# Fitting a nanobody to the strand and helices of a thioredoxin

A glutamate on a β-strand of an alphaproteobacterial thioredoxin offers a binder both a negative charge and hydrogen-bonding partners. Beside it lies a hydrophobic patch ringed by charged residues, and together they form the site for a 113-residue nanobody. All structures and binding outcomes here are computational estimates, and none has been measured.

Target sequence: MSNLVSISDSDFEVQAIRSDLPVLLDFTASWCAPCKALLPALEDVAAAVAGRGRILKIDVDDNPDLAKRFEVRGVPTLILMKDGEVKERLMGQHSRGKLLAKFEQYIEEAN

Starting nanobody: QVQLVESGGGLVQPGRSLRLSCAASGYLVRFMLVAWYRQAPGKQRELVASINILDRTEYADSVKGRFTISRDNGKNTVYLQMNSLKPEDTAVYYCNVGKKKYWGQGTQVTVSS

Backbone model:
């Protein structure tokens, strides 16, 4: 059971904008080795926040309009959203601990 | 943090138009859900229009077809174009971000013959 959900343009509004929970957007690509290296940390964070937050994967090749709207210039790019608004932007590699701490900051504000 | 300054209100006759502006600082409106609310004397503040980060808009039934919300990301400003104004549109208009967390000071719109 994976806690990482892949989304596209068609379900972005429902899954990210209208989410009652904080969401972390993982802008990624199939050719991106650093993105693959980040997956175990993202799976751990997703499991740790299950029911209180979500991680959504967005392939930039399949969703170029979303990548443009969020000004994604490279992958991986992580974007934290809450209440339909961008709150944090994280580029490159980040530790599981840092990602979790950032996520936890907005989980409490959601309540 | 975010600061919002509304402008463009005034006294106009019914049937005329006004354009309200909400200039933001501290955050980029491109990444926000921005809404216009209004409050008439003795009434509760009500949602008028909103625009999300995908540029999708929503309007109160009472203003559909007459009001248009838009965003200029280059000027970090959100607009409310109000056409065919009616006396019942008289209110203080507020812009809002952060799901009612951040508000401007408001701008008065009075529609009277």
């Amino acid at each position: 059971m994976s806690n990482l959900v892949s989304i596209s343009d068609s379900d972005f509004e429902v899954q990210a904008i209208r989410s009652d929970l904080p969401v972390l957007l993982d802008f990624t690509a199939s050719w991106c080795a650093p993105c693959k290296a980040l997956l175990p940390a993202l799976e751990d964070v997703a499991a740790a926040v299950a029911g209180r937050g979500r991680i959504l994967k967005i392939d930039v090749d399949d969703n170029p309009d979303l990548a443009k709207r969020f000004e994604v210039r490279g992958v991986p790019t992580l974007i934290l959203m809450k209440d339909g608004e961008v709150k944090e932007r994280l580029m490159g590699q980040h530790s599981r601990g840092k990602l979790l701490a950032k996520f936890e900051q907005y989980i409490e504000e959601a309540n | 943090q975010v600061q919002l300054v509304e402008s463009g209100g005034g006294l106009v006759q019914p049937g005329r138009s006004l354009r309200l502006s909400c200039a933001a600082s501290g955050y980029l409106v491109r990444f926000m859900l921005v809404a216009w609310y209004r409050q008439a004397p003795g009434k509760q503040r009500e949602l008028v229009a909103s625009i999300n980060i995908l540029d999708r808009t929503e309007y109160a039934d009472s203003v559909k077809g007459r009001f248009t919300i838009s965003r200029d990301n280059g000027k970090n400003t959100v607009y409310l174009q109000m056409n065919s104004l009616k006396p019942e549109d008289t209110a203080v208009y507020y812009c809002n971000v952060g799901k009612k967390k951040y508000w401007g000071q408001g701008t008065q719109v009075t529609v009277s013959s």

Numbering is sequential along each chain and follows no antibody scheme. Every replacement is in the nanobody, and the residues it contacts are the target's. Each variant is built on and compared with the working design, the best so far.

## 1. Y27H/R30H

In CDR1, Tyr27 has no steady partner, while Arg30 forms a salt bridge with target Glu71. With histidine at both positions, predicted affinity decreases. No reliable binding pose emerges, so the cause is uncertain.

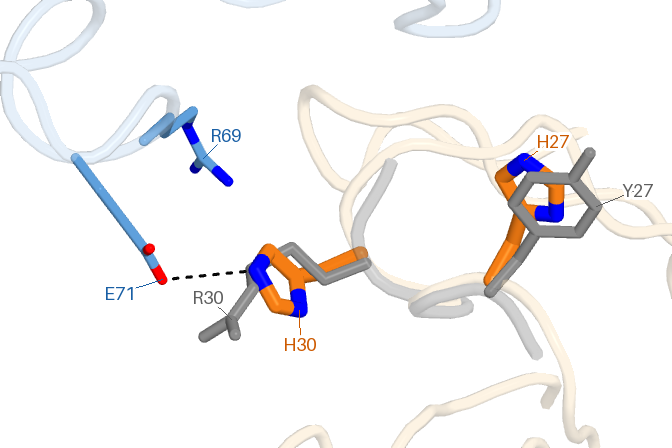
Y27H and R30H near target Arg69 and Glu71, with old side chains gray, new ones orange and target residues blue. Each close-up shows one of several predicted models, with close polar atoms joined by dashes; only those that persist from model to model count as bonds in the text.

## 2. R30H/L33H

R30H is now paired with a replacement of CDR1 Leu33, whose backbone hydrogen-bonds to target Glu85. The modelled interface deteriorates, and the nanobody cannot be placed with confidence.

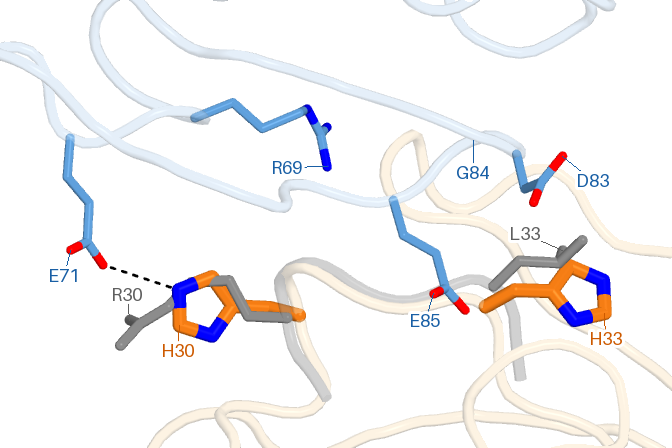
R30H and L33H with target Arg69, Glu71 and Glu85.

## 3. R30H/L33H/I53V

The same pair is joined by a shortening of CDR2 Ile53, which rests against target Ile17, Phe70 and Met81 and makes a backbone hydrogen bond to Arg69. The combination is predicted to destabilize the complex. No dependable pose shows which replacement matters.

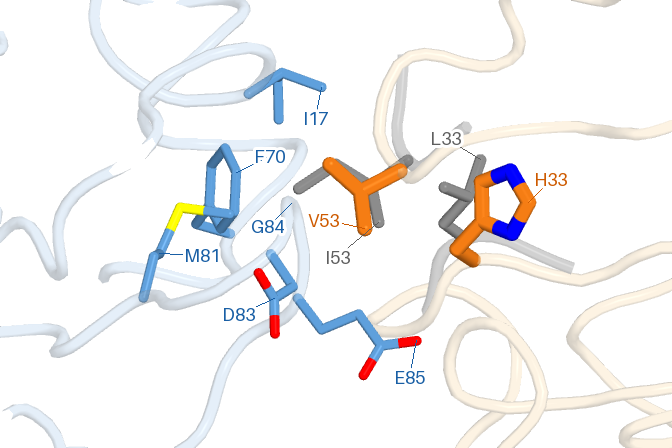
I53V and L33H with target Ile17, Phe70, Met81 and Glu85.

## 4. Y27H/I53V

This variant changes the unpartnered Tyr27 and trims Ile53 in the hydrophobic patch. Predicted affinity decreases, and the binding geometry is unresolved.

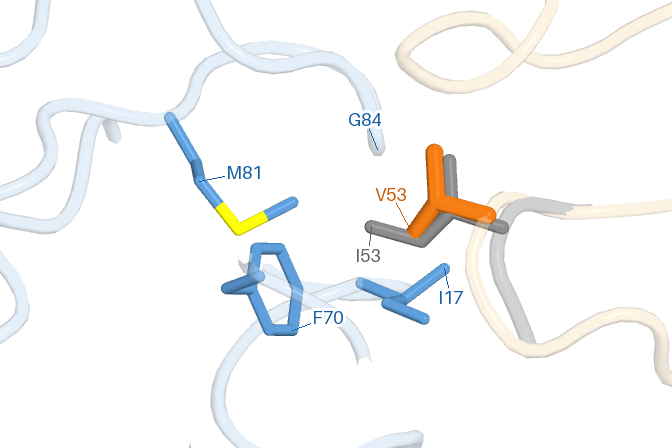
I53V beside target Ile17, Phe70 and Met81.

## 5. R56Y/V97N/G98N

CDR2 Arg56 forms a salt bridge with target Glu13. In CDR3, Val97 grazes Glu85, and Gly98 hydrogen-bonds to it through the backbone. Replacing all three makes the modelled interface deteriorate, leaving no trustworthy pose. Lost charge pairing or crowding at the glycine could contribute.

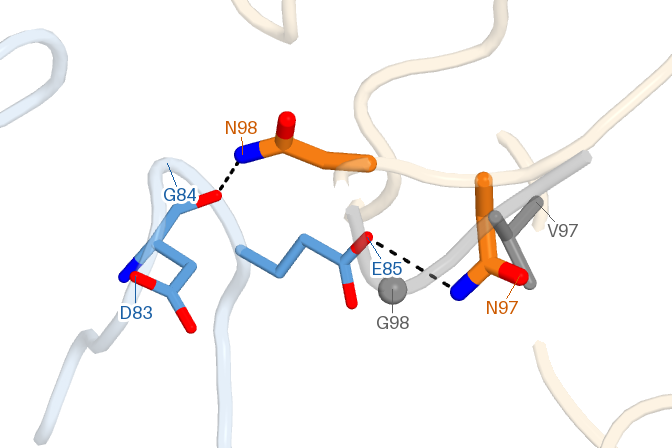
V97N and G98N near target Asp83, Gly84 and Glu85.

## 6. L33S/I53F

Leu33, beside target Glu85, becomes small and polar, while Ile53 in the hydrophobic patch becomes aromatic. The pair is predicted to destabilize the complex. The ring may be too bulky, but no credible pose confirms this. The starting nanobody remains the working design.

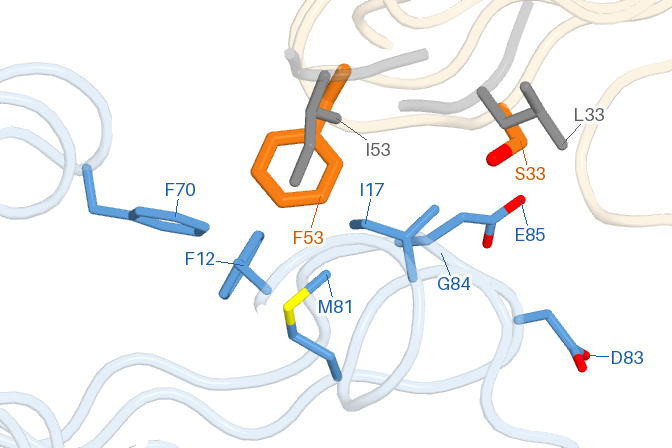
L33S and I53F with target Ile17, Phe70, Met81 and Glu85.

## 7. R30H/V97H

Histidines replace Arg30, the partner of target Glu71, and Val97, which only brushes Glu85. Predicted affinity increases greatly, and this becomes the working design.

His30 hydrogen-bonds to Glu71 and His97 to Glu85, while nanobody Leu33 now lies against target Gly84. Histidine can donate a hydrogen bond to a carboxylate, which valine's side chain cannot. Since earlier variants containing R30H fared poorly, His97 is the likelier source of the gain, although it is not tested alone.

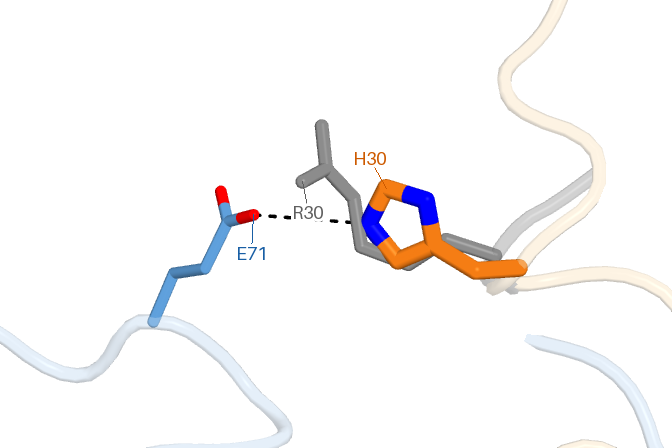
R30H beside target Glu71.

## 8. F31D/L33H

CDR1 Phe31 touches target Glu71 and Val86, pairing backbone to backbone with the latter. Leu33 contacts Gly84 and Glu85. With aspartate and histidine in their places, the modelled interface improves, and both are carried forward.

The backbone hydrogen bonds survive, and Asp31 adds a salt bridge with target Arg89. Nanobody His30 shifts its hydrogen bonding from Glu71 to Arg69, while Asp55 and Glu58 lose salt bridges with target Arg69 and Arg18, respectively. The new charge pair plausibly helps, but its share cannot be separated from that of His33.

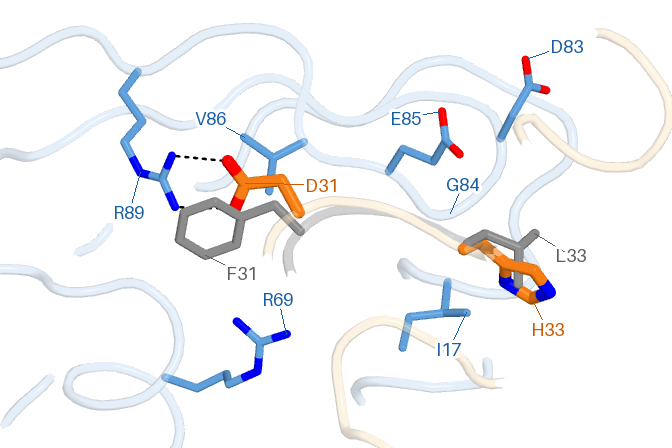
F31D and L33H with target Gly84, Glu85, Val86 and Arg89.

## 9. I53V/R56K

Two conservative replacements affect Ile53, on target Ile17, Phe70 and Met81, and Arg56, paired with Glu13. Predicted affinity is essentially unchanged, so the working design stays.

Val53 keeps Ile17 and the backbone bond to Arg69 but no longer reaches Phe70 or Met81. Lys56 preserves the salt bridge, though it approaches the like-charged target Arg18, and nanobody Asp55 regains Arg69. Gains and losses may cancel.

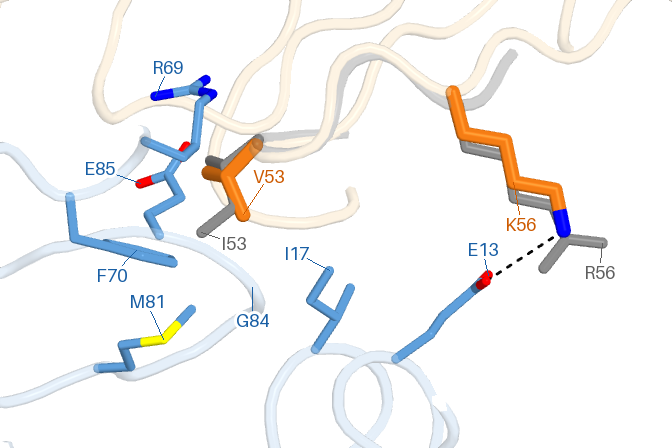
I53V and R56K with target Glu13, Ile17, Phe70 and Met81.

## 10. Y27R/I53K/K99Y

In the working design, Tyr27 hydrogen-bonds to the backbone of target Val86, and Ile53 occupies the hydrophobic patch. CDR3 Lys99 bonds to the Ile17 backbone and lies against Asp83. Replacing them is predicted to destabilize the complex severely, and no reliable pose remains. Burying a lysine in the patch is one plausible cost.

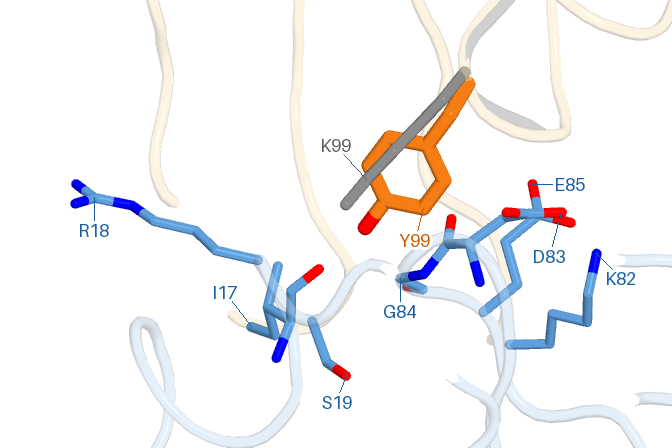
K99Y laid onto the earlier design's pose, near target Ile17 and Asp83.

## 11. D31I/R56P

Asp31 and Arg56 form salt bridges with target Arg89 and Glu13, respectively. When both become nonpolar, predicted affinity decreases sharply. The pose is uncertain, but neither new side chain can pair with a charge, and proline may also distort CDR2.

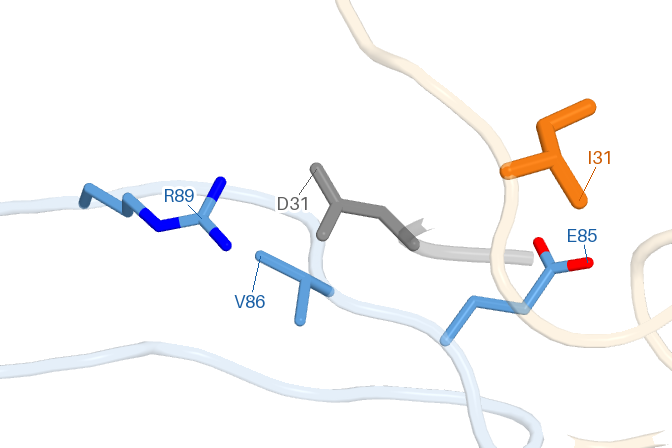
D31I laid onto the earlier design's pose, near target Val86 and Arg89.

## 12. Y27H/I53V/R56K

The replacements of variant 9, at the hydrophobic patch and target Glu13, return with a change to Tyr27, which bonds to the Val86 backbone. The modelled interface improves, and all three enter the working design.

His27 keeps the Val86 bond, Val53 touches Ile17, and Lys56 pairs with Glu13. Nanobody Leu54 gains target Phe70, His30 settles against Glu71, and Asp55 recovers Arg69. Only Y27H distinguishes this from variant 9, so it makes the difference in this background, although its own contact does not explain why. Y27H/I53V had the opposite outcome in variant 4, showing how much context matters.

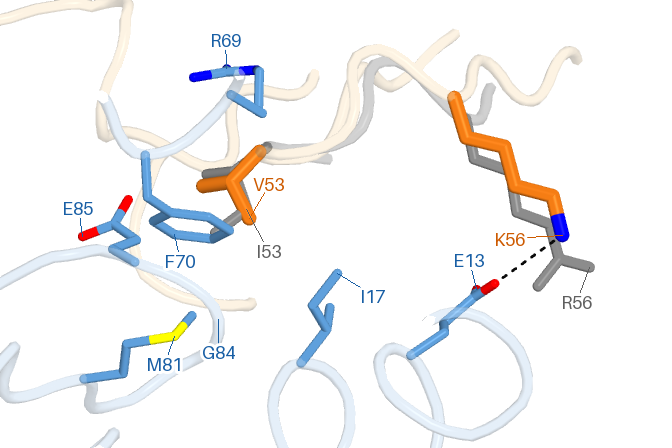
I53V and R56K with target Glu13, Ile17, Arg69 and Phe70.

## 13. D31F/V53I/K99Q

Asp31, paired with target Arg89, and Val53, on Ile17, revert to their starting residues. Lys99, beside Asp83, loses its charge. Predicted affinity decreases steeply, with no convincing pose. Removing two charges that complement the target is a possible reason.

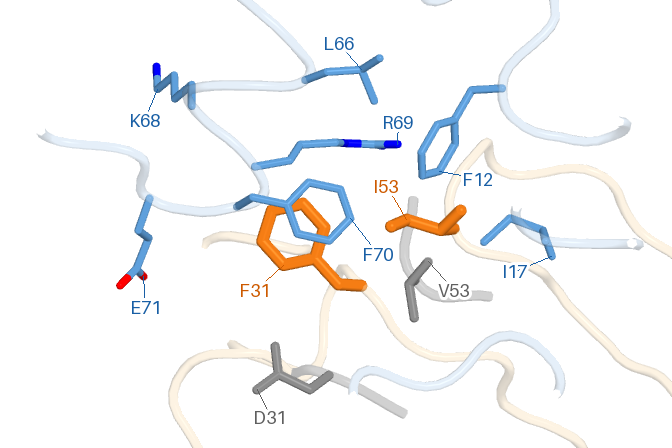
D31F and V53I with target Ile17, Arg69, Phe70 and Glu71.

## 14. D31F/K99R

Asp31 again gives up its pairing with target Arg89, but Lys99, between Ile17 and Asp83, becomes another cation. The modelled interface deteriorates badly, and no pose is secure. D31F, shared with variant 13, is the natural suspect, though position 99 may specifically need lysine.

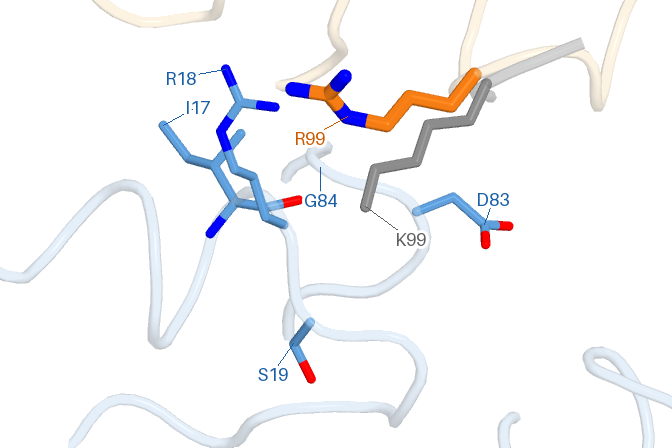
K99R laid onto the earlier design's pose, near target Ile17, Arg18 and Asp83.

## 15. H27Y/L54N/G98K

His27 bonds to the backbone of target Val86, CDR2 Leu54 nestles against Phe12, Ile17 and Phe70, and Gly98 bonds to Glu85. Changing all three is predicted to destabilize the complex greatly. Without a dependable pose, lost hydrophobic contact and crowding in CDR3 are only candidate explanations.

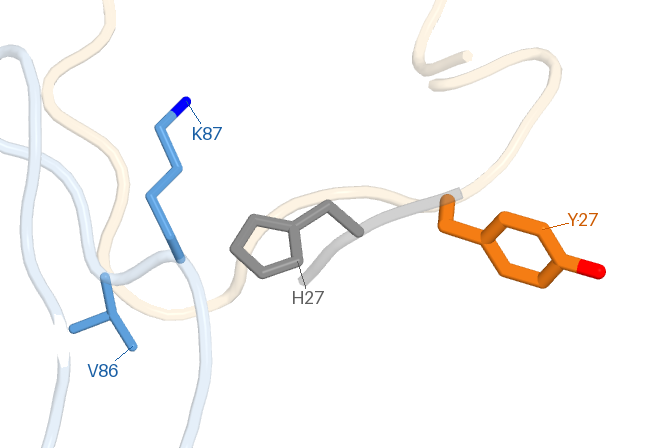
H27Y laid onto the earlier design's pose, near target Val86 and Lys87.

## 16. V53I/H97V

Val53, on target Ile17, and His97, which touches and hydrogen-bonds to Glu85, return to their starting identities. Predicted affinity decreases markedly.

Ile53 regains Phe70 and Met81, but Val97 holds no steady contact, and nanobody His27 loses its bond to Val86. Because exchanging isoleucine for valine accompanied little change in variant 9, the loss of His97 is the more probable cause.

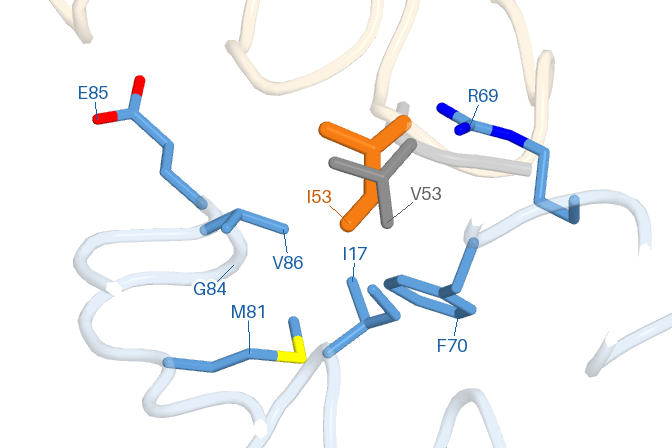
V53I with target Ile17, Arg69, Phe70 and Met81.

## 17. E58L/G98A

CDR2 Glu58 now has no steady partner, while the Gly98 backbone bonds to target Glu85. With leucine and alanine substituted, the modelled interface deteriorates.

Leu58 remains out of contact. Ala98 touches Glu85 but loses the hydrogen bond, and nanobody Lys99 lets go of target Ile17 and Asp83. Even a methyl group may be enough to displace CDR3, consistent with the outcomes of variants carrying asparagine or lysine here.

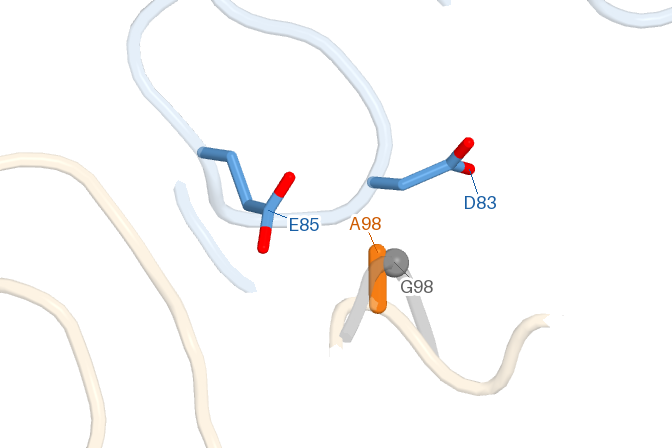
G98A beside target Asp83 and Glu85.

## 18. M32D/H97F

CDR1 Met32 only skims target Glu85, whereas His97 hydrogen-bonds to it. The two replacements are predicted to destabilize the complex strongly, and the pose becomes unreliable. Aspartate may repel Glu85, and phenylalanine offers a ring without a hydrogen-bond donor.

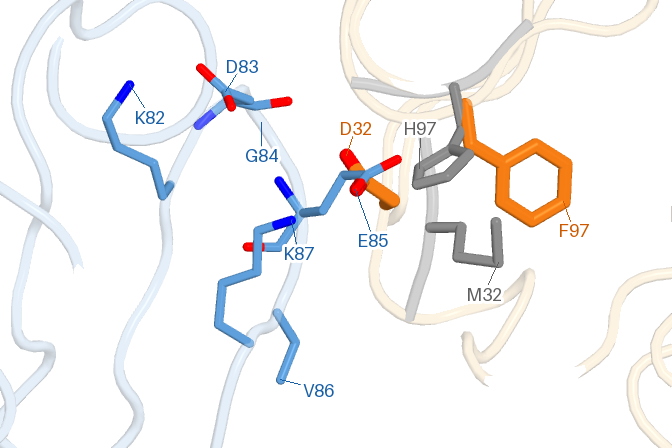
M32D and H97F laid onto the earlier design's pose, near target Glu85, Val86 and Lys87.

## 19. L54F/D55N

In CDR2, Leu54 sits on target Phe12, Ile17 and Phe70, and Asp55 forms a salt bridge with Arg69. With an aromatic ring and a neutral amide in their places, predicted affinity decreases substantially.

Phe54 keeps the hydrophobic contacts and also meets Arg69. Asn55 has no steady partner, and nanobody His30 loses its hydrogen bonds to Arg69. The ring, the missing charge or both may disrupt the network around this arginine.

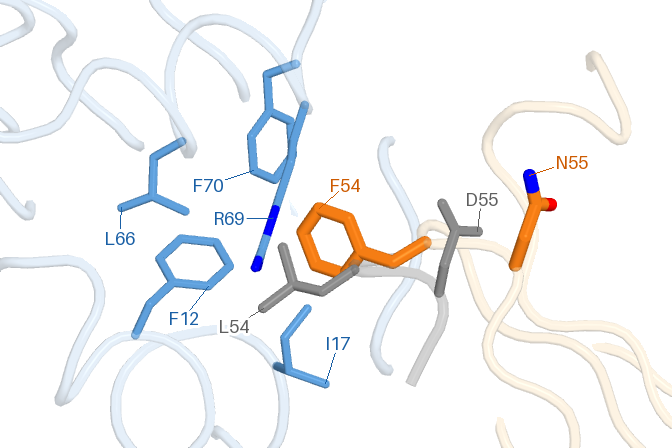
L54F and D55N with target Phe12, Ile17, Arg69 and Phe70.

## The resulting design

Variant 12 is the best overall, carrying Y27H/R30H/F31D/L33H/I53V/R56K/V97H. Its interface is modelled with confidence, and its predicted affinity is far greater than that of the starting nanobody.

Final nanobody: QVQLVESGGGLVQPGRSLRLSCAASGHLVHDMHVAWYRQAPGKQRELVASINVLDKTEYADSVKGRFTISRDNGKNTVYLQMNSLKPEDTAVYYCNHGKKKYWGQGTQVTVSS

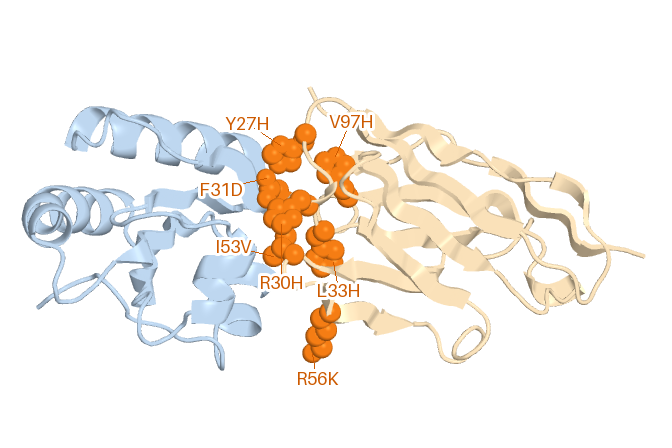
The final complex, with the target pale blue, the nanobody pale orange and side chains that differ from the start as orange spheres.

## What this target wants from a binder

Along the target strand, the predictions favor hydrogen bonding. Glu85 is held by the side chain of binder His97 and the backbones of His33 and Gly98, while binder His27 and Asp31 engage the Val86 backbone.

On the hydrophobic patch, they favor modest aliphatic side chains: binder Val53 against target Ile17, and Leu54 against Phe12, Ile17 and Phe70. Around it they favor complementary charges, with binder Asp31 facing target Arg89, Asp55 facing Arg69 and Lys56 facing Glu13. Binder His30 also bonds to Arg69, and Lys99 and Lys101 flank target Asp83.

The predictions disfavor nonpolar residues at binder positions 31 and 97, any enlargement of Gly98, aromatic or polar residues at 53 and 54, and removal of those complementary charges. Because every variant combines replacements, these preferences are inferences, and each is most likely to hold alongside the neighbors with which it was modelled.